# Shaping a nanobody against a Lactobacillus DNA-packaging protein

A tryptophan offers its broad indole ring among the helices and loops of this site on a DNA-packaging protein from Lactobacillus. The binder is a nanobody (VHH). All structures and outcomes here are computed predictions, with no binding measured.

Target sequence: MSQAIGYGNQDQILNRKSLAEYFHVSPNSIDDWVNLGMPYIQLSKTKRFSTKSALKWLHGHEETKQNKKRPIHVINE

Starting nanobody: QVQLQESGGGLVQAGGSLRLSCAASGSISRIISADWDRQAPGKQRELVATIYPNGDAEYADSVKGRFTISRDNAKNTVYLQMNSLKPEDTAVYYCNALILLSRIRGRTYWGQGTQVTVSS

Predicted structure:
Amino acid sequence: MSQAIGYGNQDQILNRKSLAEYFHVSPNSIDDWVNLGMPYIQLSKTKRFSTKSALKWLHGHEETKQNKKRPIHVINE
Amino acid sequence: QVQLQESGGGLVQAGGSLRLSCAASGSISRIISADWDRQAPGKQRELVATIYPNGDAEYADSVKGRFTISRDNAKNTVYLQMNSLKPEDTAVYYCNALILLSRIRGRTYWGQGTQVTVSS
């Protein structure tokens, strides 16, 4: 469990371009991550992304590849 | 191959300052996010600070207002500026970072830790 206080990173709901800017990656990276299973919110013909969900997915996606049997939350105890 | 290396630890008097560095070496695309943790003898490891992909930061209550996490993307380095140090800040400090190795491949890496000792 973290005891962090303050104004930490609030969850933001961003479009593809803004999410790419948030992570400092190209928008093509967002497309690739969606194809790999990154969650999104479908709004009619567009997608929106939660920054917290995307970051959590990136952590879990990487940990699943490296440690297939461990839960994502081992570090938080 | 990628490695994280902490530096900047040492012995300092209470009230003093130290700046820790966590440098990523090897072929990486970028650091996405990073944490500093610490572990004092006989205590559980605790999260000290987090820097998020956009540069926002979060801190443990015990260090808020005294510590600042930051990042230099050009140098692939994360910093922890520690001011107004107290004896209870004595611990081994570890960095860990979510790093993109390519457009679709990322991994979390851990450093070996650096000792910080604050004398009264």

Numbering runs sequentially along each chain, not by an antibody scheme. Every change is in the nanobody, and each mutant is built from and compared with the working design, the best so far.

## Arg107Gln

Arg107 in CDR3 only grazes target Glu62. If we make Arg107Gln, do we lose affinity?

No, predicted affinity is kept. The pose shifts, and glutamine finds no steady contact, suggesting that the arginine contributes little here. A tie leaves the working design as it is.

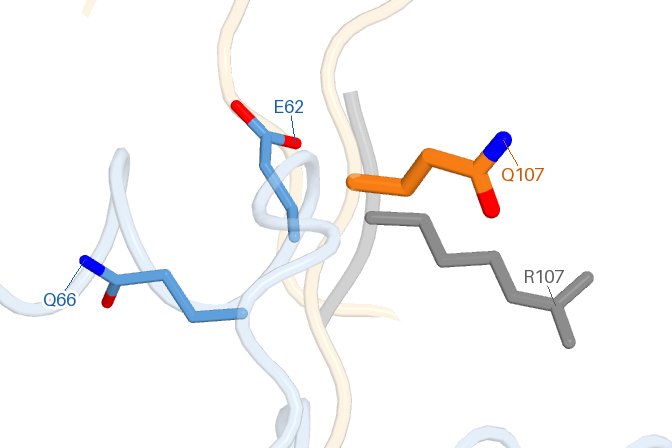
Arg107Gln near target Glu62 and Gln66, with the old side chain gray, the new one orange and target residues blue. Each close-up shows one of several predicted models, with close polar atoms joined by dashes; the description keeps to bonds found in a majority of the models.

## Pro53Val

Pro53 in CDR2 nestles against target Tyr22, Phe23 and Leu55. Would dropping Pro53Val from the panel mean missing a better binder?

No, drop it; predicted binding declines sharply. The nanobody can no longer be placed reliably. Valine is also nonpolar, so proline's ring shape or backbone constraint may be what matters.

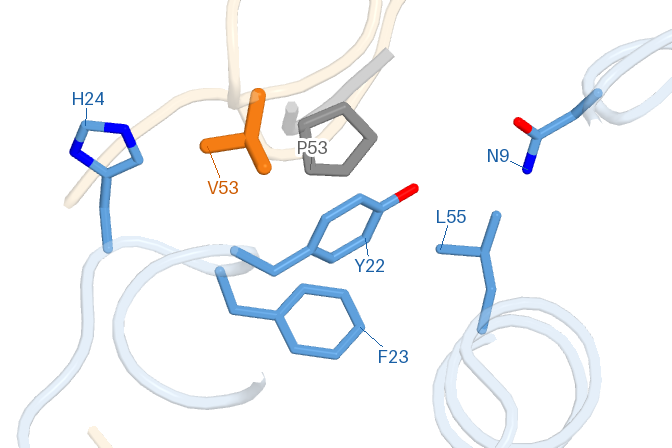
Pro53Val with target Tyr22, Phe23 and Leu55.

## Glu58Gly and Leu98Arg

Glu58 in CDR2 rests on target Gly8, and Leu98 in CDR3 on target Leu58 and His59. What are Glu58Gly and Leu98Arg likely to do to binding?

Likely diminish it, and the predicted pose becomes uncertain. A charge beside the target's leucine may be costly, or glycine may loosen CDR2; the pair cannot separate these effects.

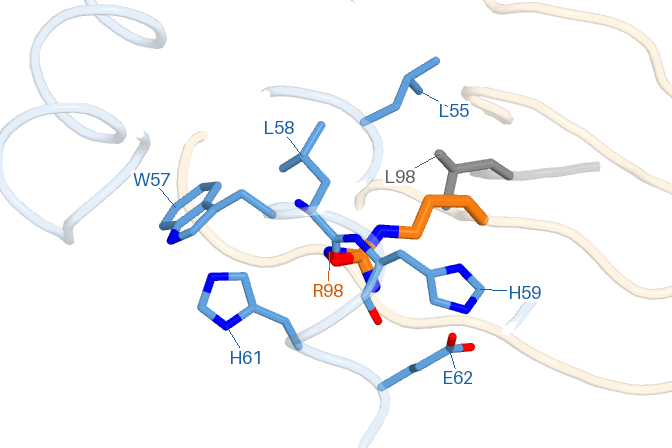
Leu98Arg with target Leu58, His59 and Glu62.

## Arg30Thr and Tyr52Asp

Arg30 in CDR1 leans on target His24, while Tyr52 in CDR2 covers target Asn9 and Leu55. Would Arg30Thr with Tyr52Asp make the binder better?

Probably not; the prediction looks worse, with no dependable pose. Trading an aromatic ring for a small acid beside a leucine is a plausible cause, though this pair alone cannot show it.

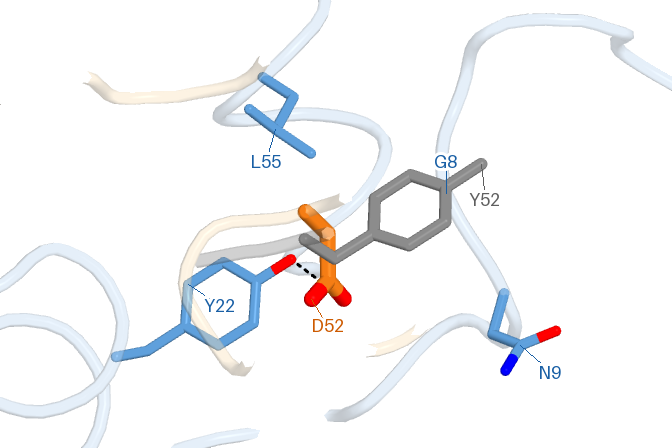
Tyr52Asp with target Asn9, Tyr22 and Leu55.

## Asn54Gln and Thr108Asn

Asn54 in CDR2 lies against target Tyr22, and Thr108 in CDR3 brushes target His59 and Glu62. Do Asn54Gln and Thr108Asn leave binding better or worse than in the working design?

Far worse, as modelled. No convincing complex forms, so contacts cannot tell us which change is responsible.

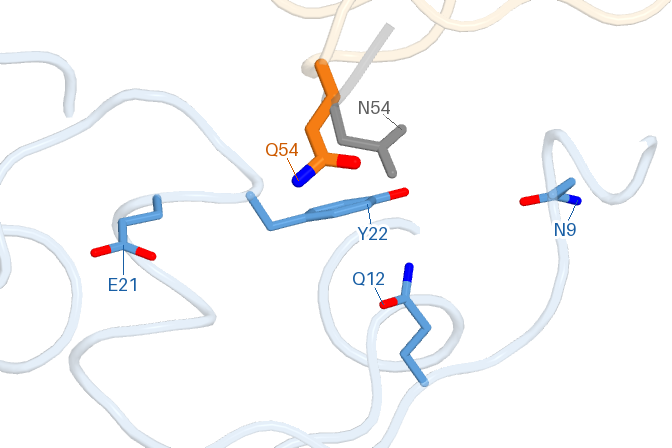
Asn54Gln with target Asn9, Gln12 and Tyr22.

## Arg30Thr

Arg30 still sits against target His24. What is the effect of Arg30Thr alone?

Neutral, by prediction. Threonine skims target Phe23, His24 and Val25. Binder Pro53 gains a backbone hydrogen bond to target His24, while binder Arg103 leaves target Ser29. The change is not adopted, but its harmlessness points to Tyr52Asp as the liability in the earlier pair.

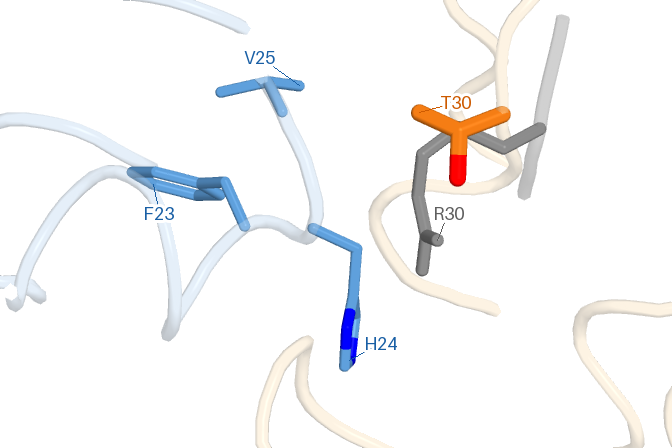
Arg30Thr with target Phe23, His24 and Val25.

## Leu100Met

Leu100 in CDR3 presses on the target's tryptophan, Trp33. If we make Leu100Met, do we lose affinity?

No, computed affinity holds. The pose moves, but methionine meets the same ring, which seems to accept either nonpolar chain. Leucine stays.

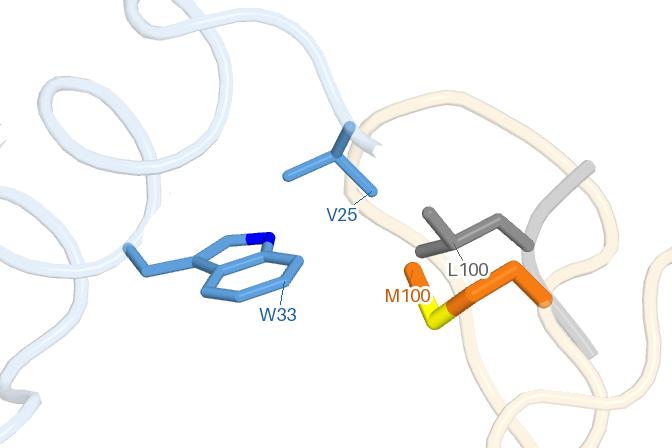
Leu100Met with target Val25 and Trp33.

## Pro53Leu

Binder Pro53 occupies the patch formed by target Tyr22, Phe23 and Leu55. Would leaving out Pro53Leu mean missing a better binder?

No, leave it out; predicted binding falls steeply, and the pose is unreliable. Extra nonpolar surface apparently cannot replace proline's compact ring.

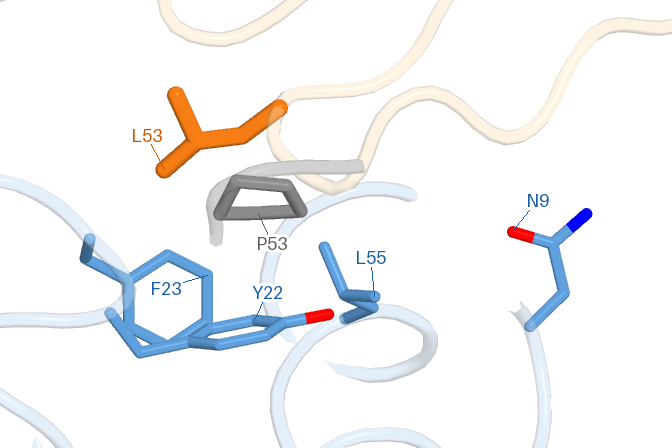
Pro53Leu with target Tyr22, Phe23 and Leu55.

## Pro53Phe

Among binder Pro53's partners, target Tyr22 and Phe23 are aromatic. What is Pro53Phe likely to do to binding?

Likely diminish it greatly, with no trustworthy pose predicted. Valine, leucine and phenylalanine all fare badly despite their different sizes, which suggests a need for proline's particular geometry.

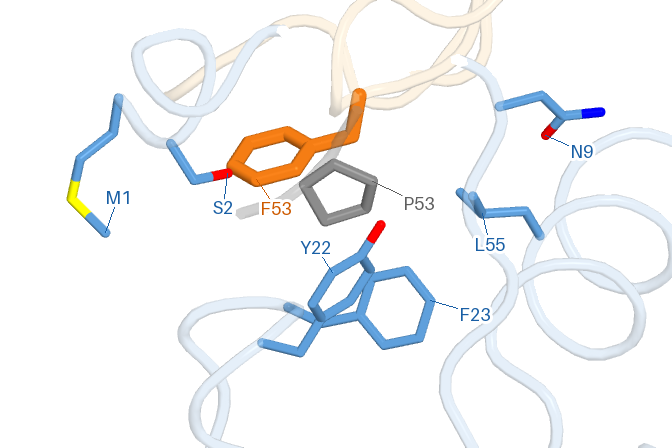
Pro53Phe with target Tyr22, Phe23 and Leu55.

## Arg107Lys

Binder Arg107 makes only glancing contact with target Glu62. Would Arg107Lys make the binder better?

Probably not; the prediction looks unchanged. Lysine settles against that glutamate in a shifted pose, to no clear benefit. With glutamine also tolerated, this position seems permissive, and arginine remains.

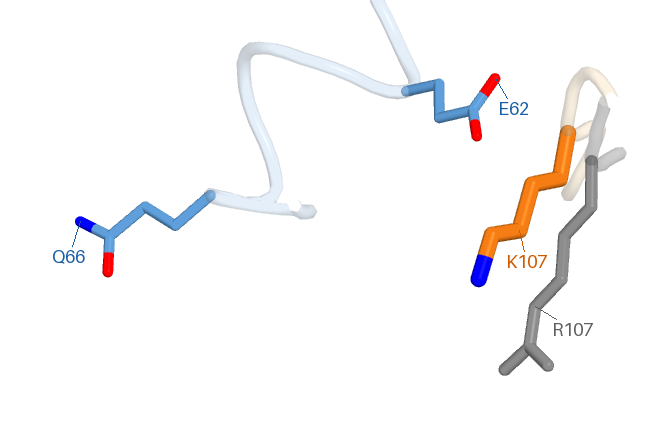
Arg107Lys with target Glu62 and Gln66.

## Ser33Thr and Leu98Phe

Ser33 in CDR1 just reaches target Leu55 and His59, while Leu98 in CDR3 lies on target Leu58 and His59. Do Ser33Thr and Leu98Phe leave binding better or worse?

Better, as predicted, and both enter the working design. Threonine hydrogen-bonds to target His59, and phenylalanine keeps leucine's partners while adding target Glu62. The pose shifts, and binder Arg103 loses contact with target Ser29. The new bond, the broader ring or both may account for the gain.

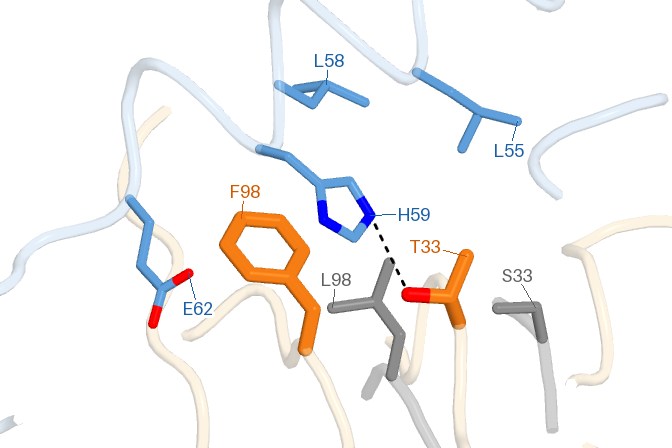
Leu98Phe and Ser33Thr with target Leu55, Leu58, His59 and Glu62.

## Arg30Thr alongside Thr33 and Phe98

Binder Arg30 now both touches target His24 and hydrogen-bonds to its backbone. What is the effect of Arg30Thr here?

Positive, in the model, so it is carried forward. Threonine again only skims target Phe23, His24 and Val25, but the pose adjusts and binder Tyr59 meets target Ile5. Removing the long arginine may let the nanobody reseat. A change that is neutral in one background can help in another.

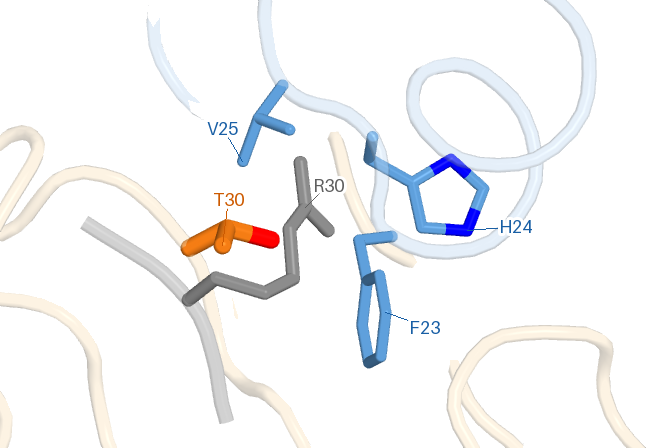
Arg30Thr beside target Phe23, His24 and Val25.

## Arg103Lys and Arg105Lys

In CDR3, Arg103 touches target Asn28, forms a salt bridge with target Asp32 and hydrogen-bonds through its backbone to target Trp33. Arg105 forms a salt bridge with target Glu63. If we make Arg103Lys and Arg105Lys, do we lose affinity?

Yes, predicted affinity falls. Lys103 keeps the bridge and backbone bond, but Lys105 merely rests against target Glu63. In the shifted pose, binder Ile104 replaces Leu100 on target Trp33, and binder Ala57 and Tyr59 lose their respective links to target Gly8 and Ile5. The lost bridge may contribute, though neither change is isolated.

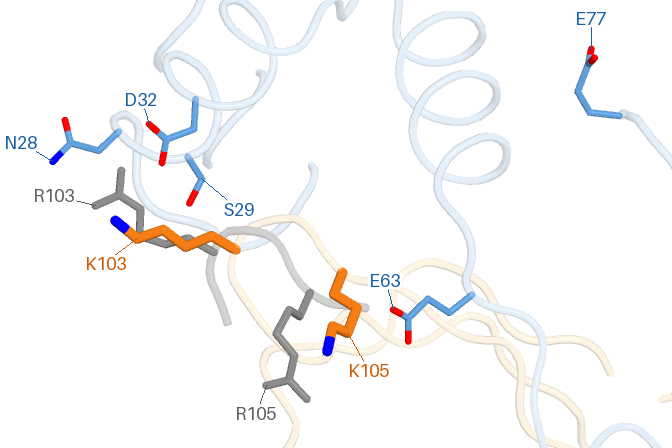
Arg103Lys and Arg105Lys with target Asn28, Asp32 and Glu63.

## Glu58His

Binder Glu58 rests on target Gly8 and hydrogen-bonds to the backbone of target Asn9. Would skipping Glu58His mean missing a better binder?

No, it is predicted to bind about the same. Histidine only grazes target Gly8, and binder Tyr59 leaves target Ile5, so the lost contacts appear dispensable. Glutamate stays.

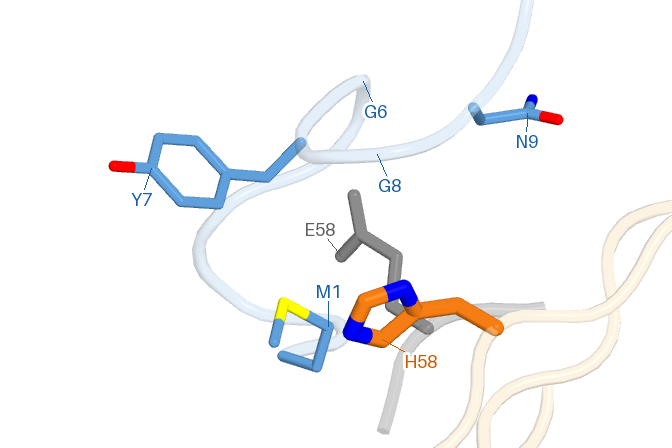
Glu58His with target Tyr7, Gly8 and Asn9.

## Ala57Thr and Arg105Lys

Ala57 in CDR2 shares a backbone-to-backbone hydrogen bond with target Gly8, and binder Arg105 pairs with target Glu63. What are Ala57Thr and Arg105Lys likely to do to binding?

Likely diminish it, by prediction. Both interactions vanish as the pose moves, along with binder Tyr59's contact with target Ile5. Both mutants carrying Lys105 lose the bridge, hinting that arginine's reach and forked tip matter beyond charge, although the accompanying changes could be responsible.

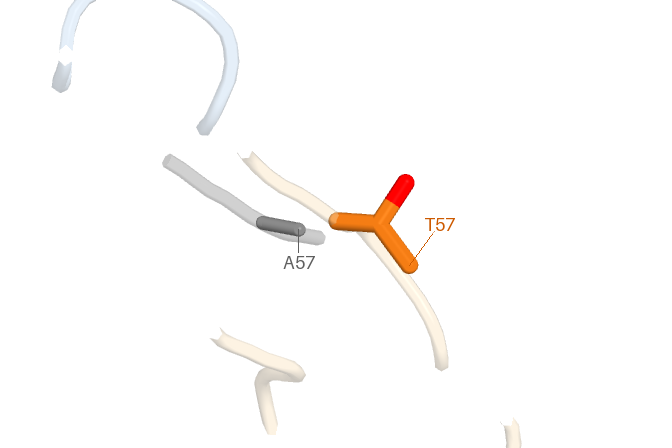
Ala57Thr, with no target residue close enough to be drawn.

## Gly106Met

Gly106 in CDR3 hydrogen-bonds to target Glu63, backbone to backbone. Would Gly106Met make the binder better?

Probably, yes; predicted binding improves, and the working design takes the change. Methionine preserves the bond and lays its side chain against target Leu58 and His61, probably covering surface that glycine leaves bare.

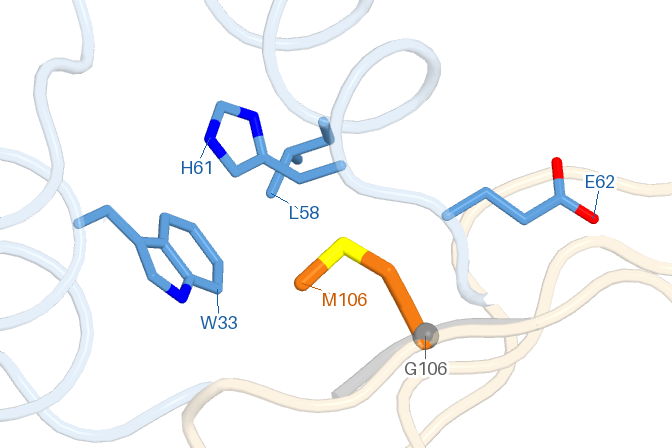
Gly106Met with target Trp33, Leu58 and His61.

## Met106Asn

Binder Met106 now spans target Leu58 and His61 while bonding to the backbone of target Glu63. Does Met106Asn leave binding better or worse?

Worse, as computed. The backbone bond survives, but the side-chain packing disappears. Asparagine is probably too short and polar for this surface.

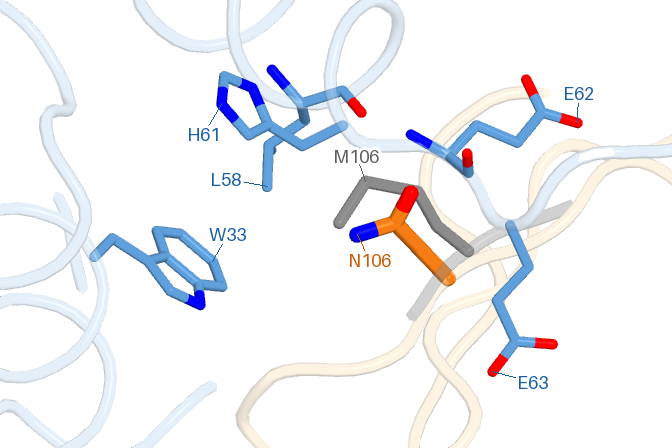
Met106Asn with target Leu58, His61 and Glu63.

## Met106Val and Thr108Asp

Binder Met106 holds those same contacts, and binder Thr108 now hydrogen-bonds to target Glu62 through both backbone and side chain. What is the effect of Met106Val with Thr108Asp?

Negative, and strongly so in the prediction. Valine keeps target Leu58 but loses target His61, and its backbone bond moves to target Glu62, which it also touches. Aspartate makes no lasting contact. Repulsion from that glutamate and valine's shorter reach may both contribute.

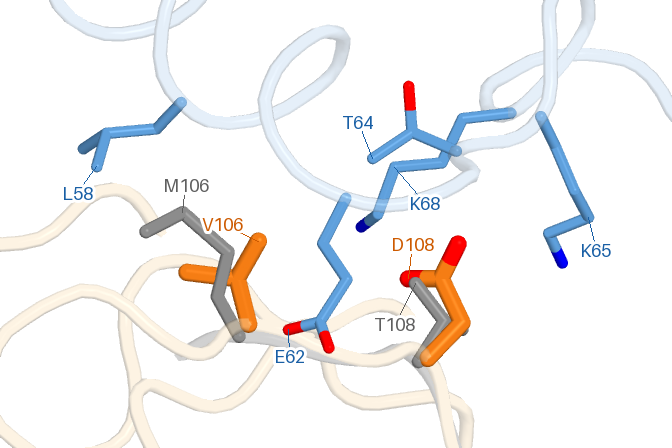
Met106Val and Thr108Asp with target Leu58, Glu62 and Lys65, the old binder laid onto the new pose.

## Arg103Ser

Binder Arg103 touches target Asn28 and bonds to its backbone, besides its salt bridge to target Asp32 and backbone bond to target Trp33. If we make Arg103Ser, do we lose affinity?

No, expected affinity is kept. Serine hydrogen-bonds to target Asp32 and retains the bond to target Trp33, so a positive charge seems optional here. The working design keeps arginine.

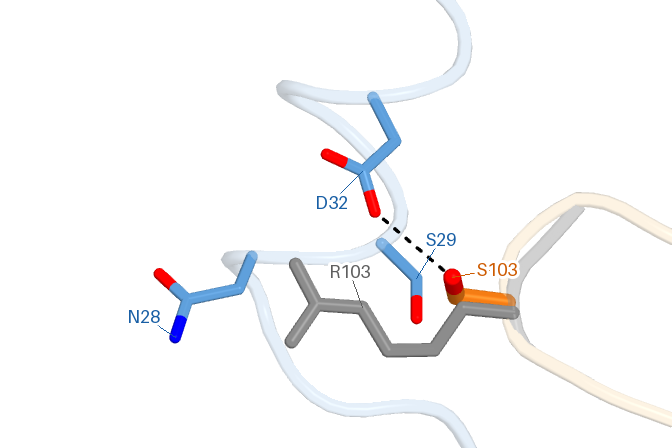
Arg103Ser with target Asn28, Ser29 and Asp32.

## The final design

The best design overall carries Arg30Thr, Ser33Thr, Leu98Phe and Gly106Met. It is predicted to bind far better than the starting nanobody, with a confidently modelled interface.

Final sequence: QVQLQESGGGLVQAGGSLRLSCAASGSISTIITADWDRQAPGKQRELVATIYPNGDAEYADSVKGRFTISRDNAKNTVYLQMNSLKPEDTAVYYCNAFILLSRIRMRTYWGQGTQVTVSS

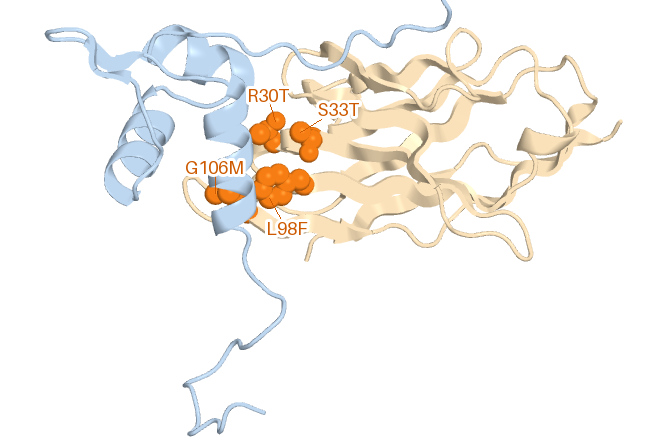
The final complex, with the target pale blue, the binder pale orange and side chains that differ from the start as orange spheres.

## What this target wants from a binder

In CDR2, the predictions favor proline at position 53 against target Tyr22, Phe23 and Leu55, flanked by Tyr52 and Asn54. In CDR1, they favor threonine at 33, tested only together with Phe98, and threonine at 30 once that pair is present.

In CDR3, they favor nonpolar cover: Phe98 over target Leu58 and His59, leucine or methionine at 100 on target Trp33, and a long, flexible Met106 across target Leu58 and His61. Polar links surround this packing, from binder Arg105 to target Glu63, from binder Thr108 to target Glu62, and from a hydrogen-bond donor at 103 to target Asp32. Binder positions 58, 103 and 107 tolerate some variation.

The predictions argue most clearly against replacing binder Pro53 or putting a short polar residue at 106. On the less certain evidence of paired changes, they also disfavor acids at 52 and 108, arginine at 98 and lysine at 105.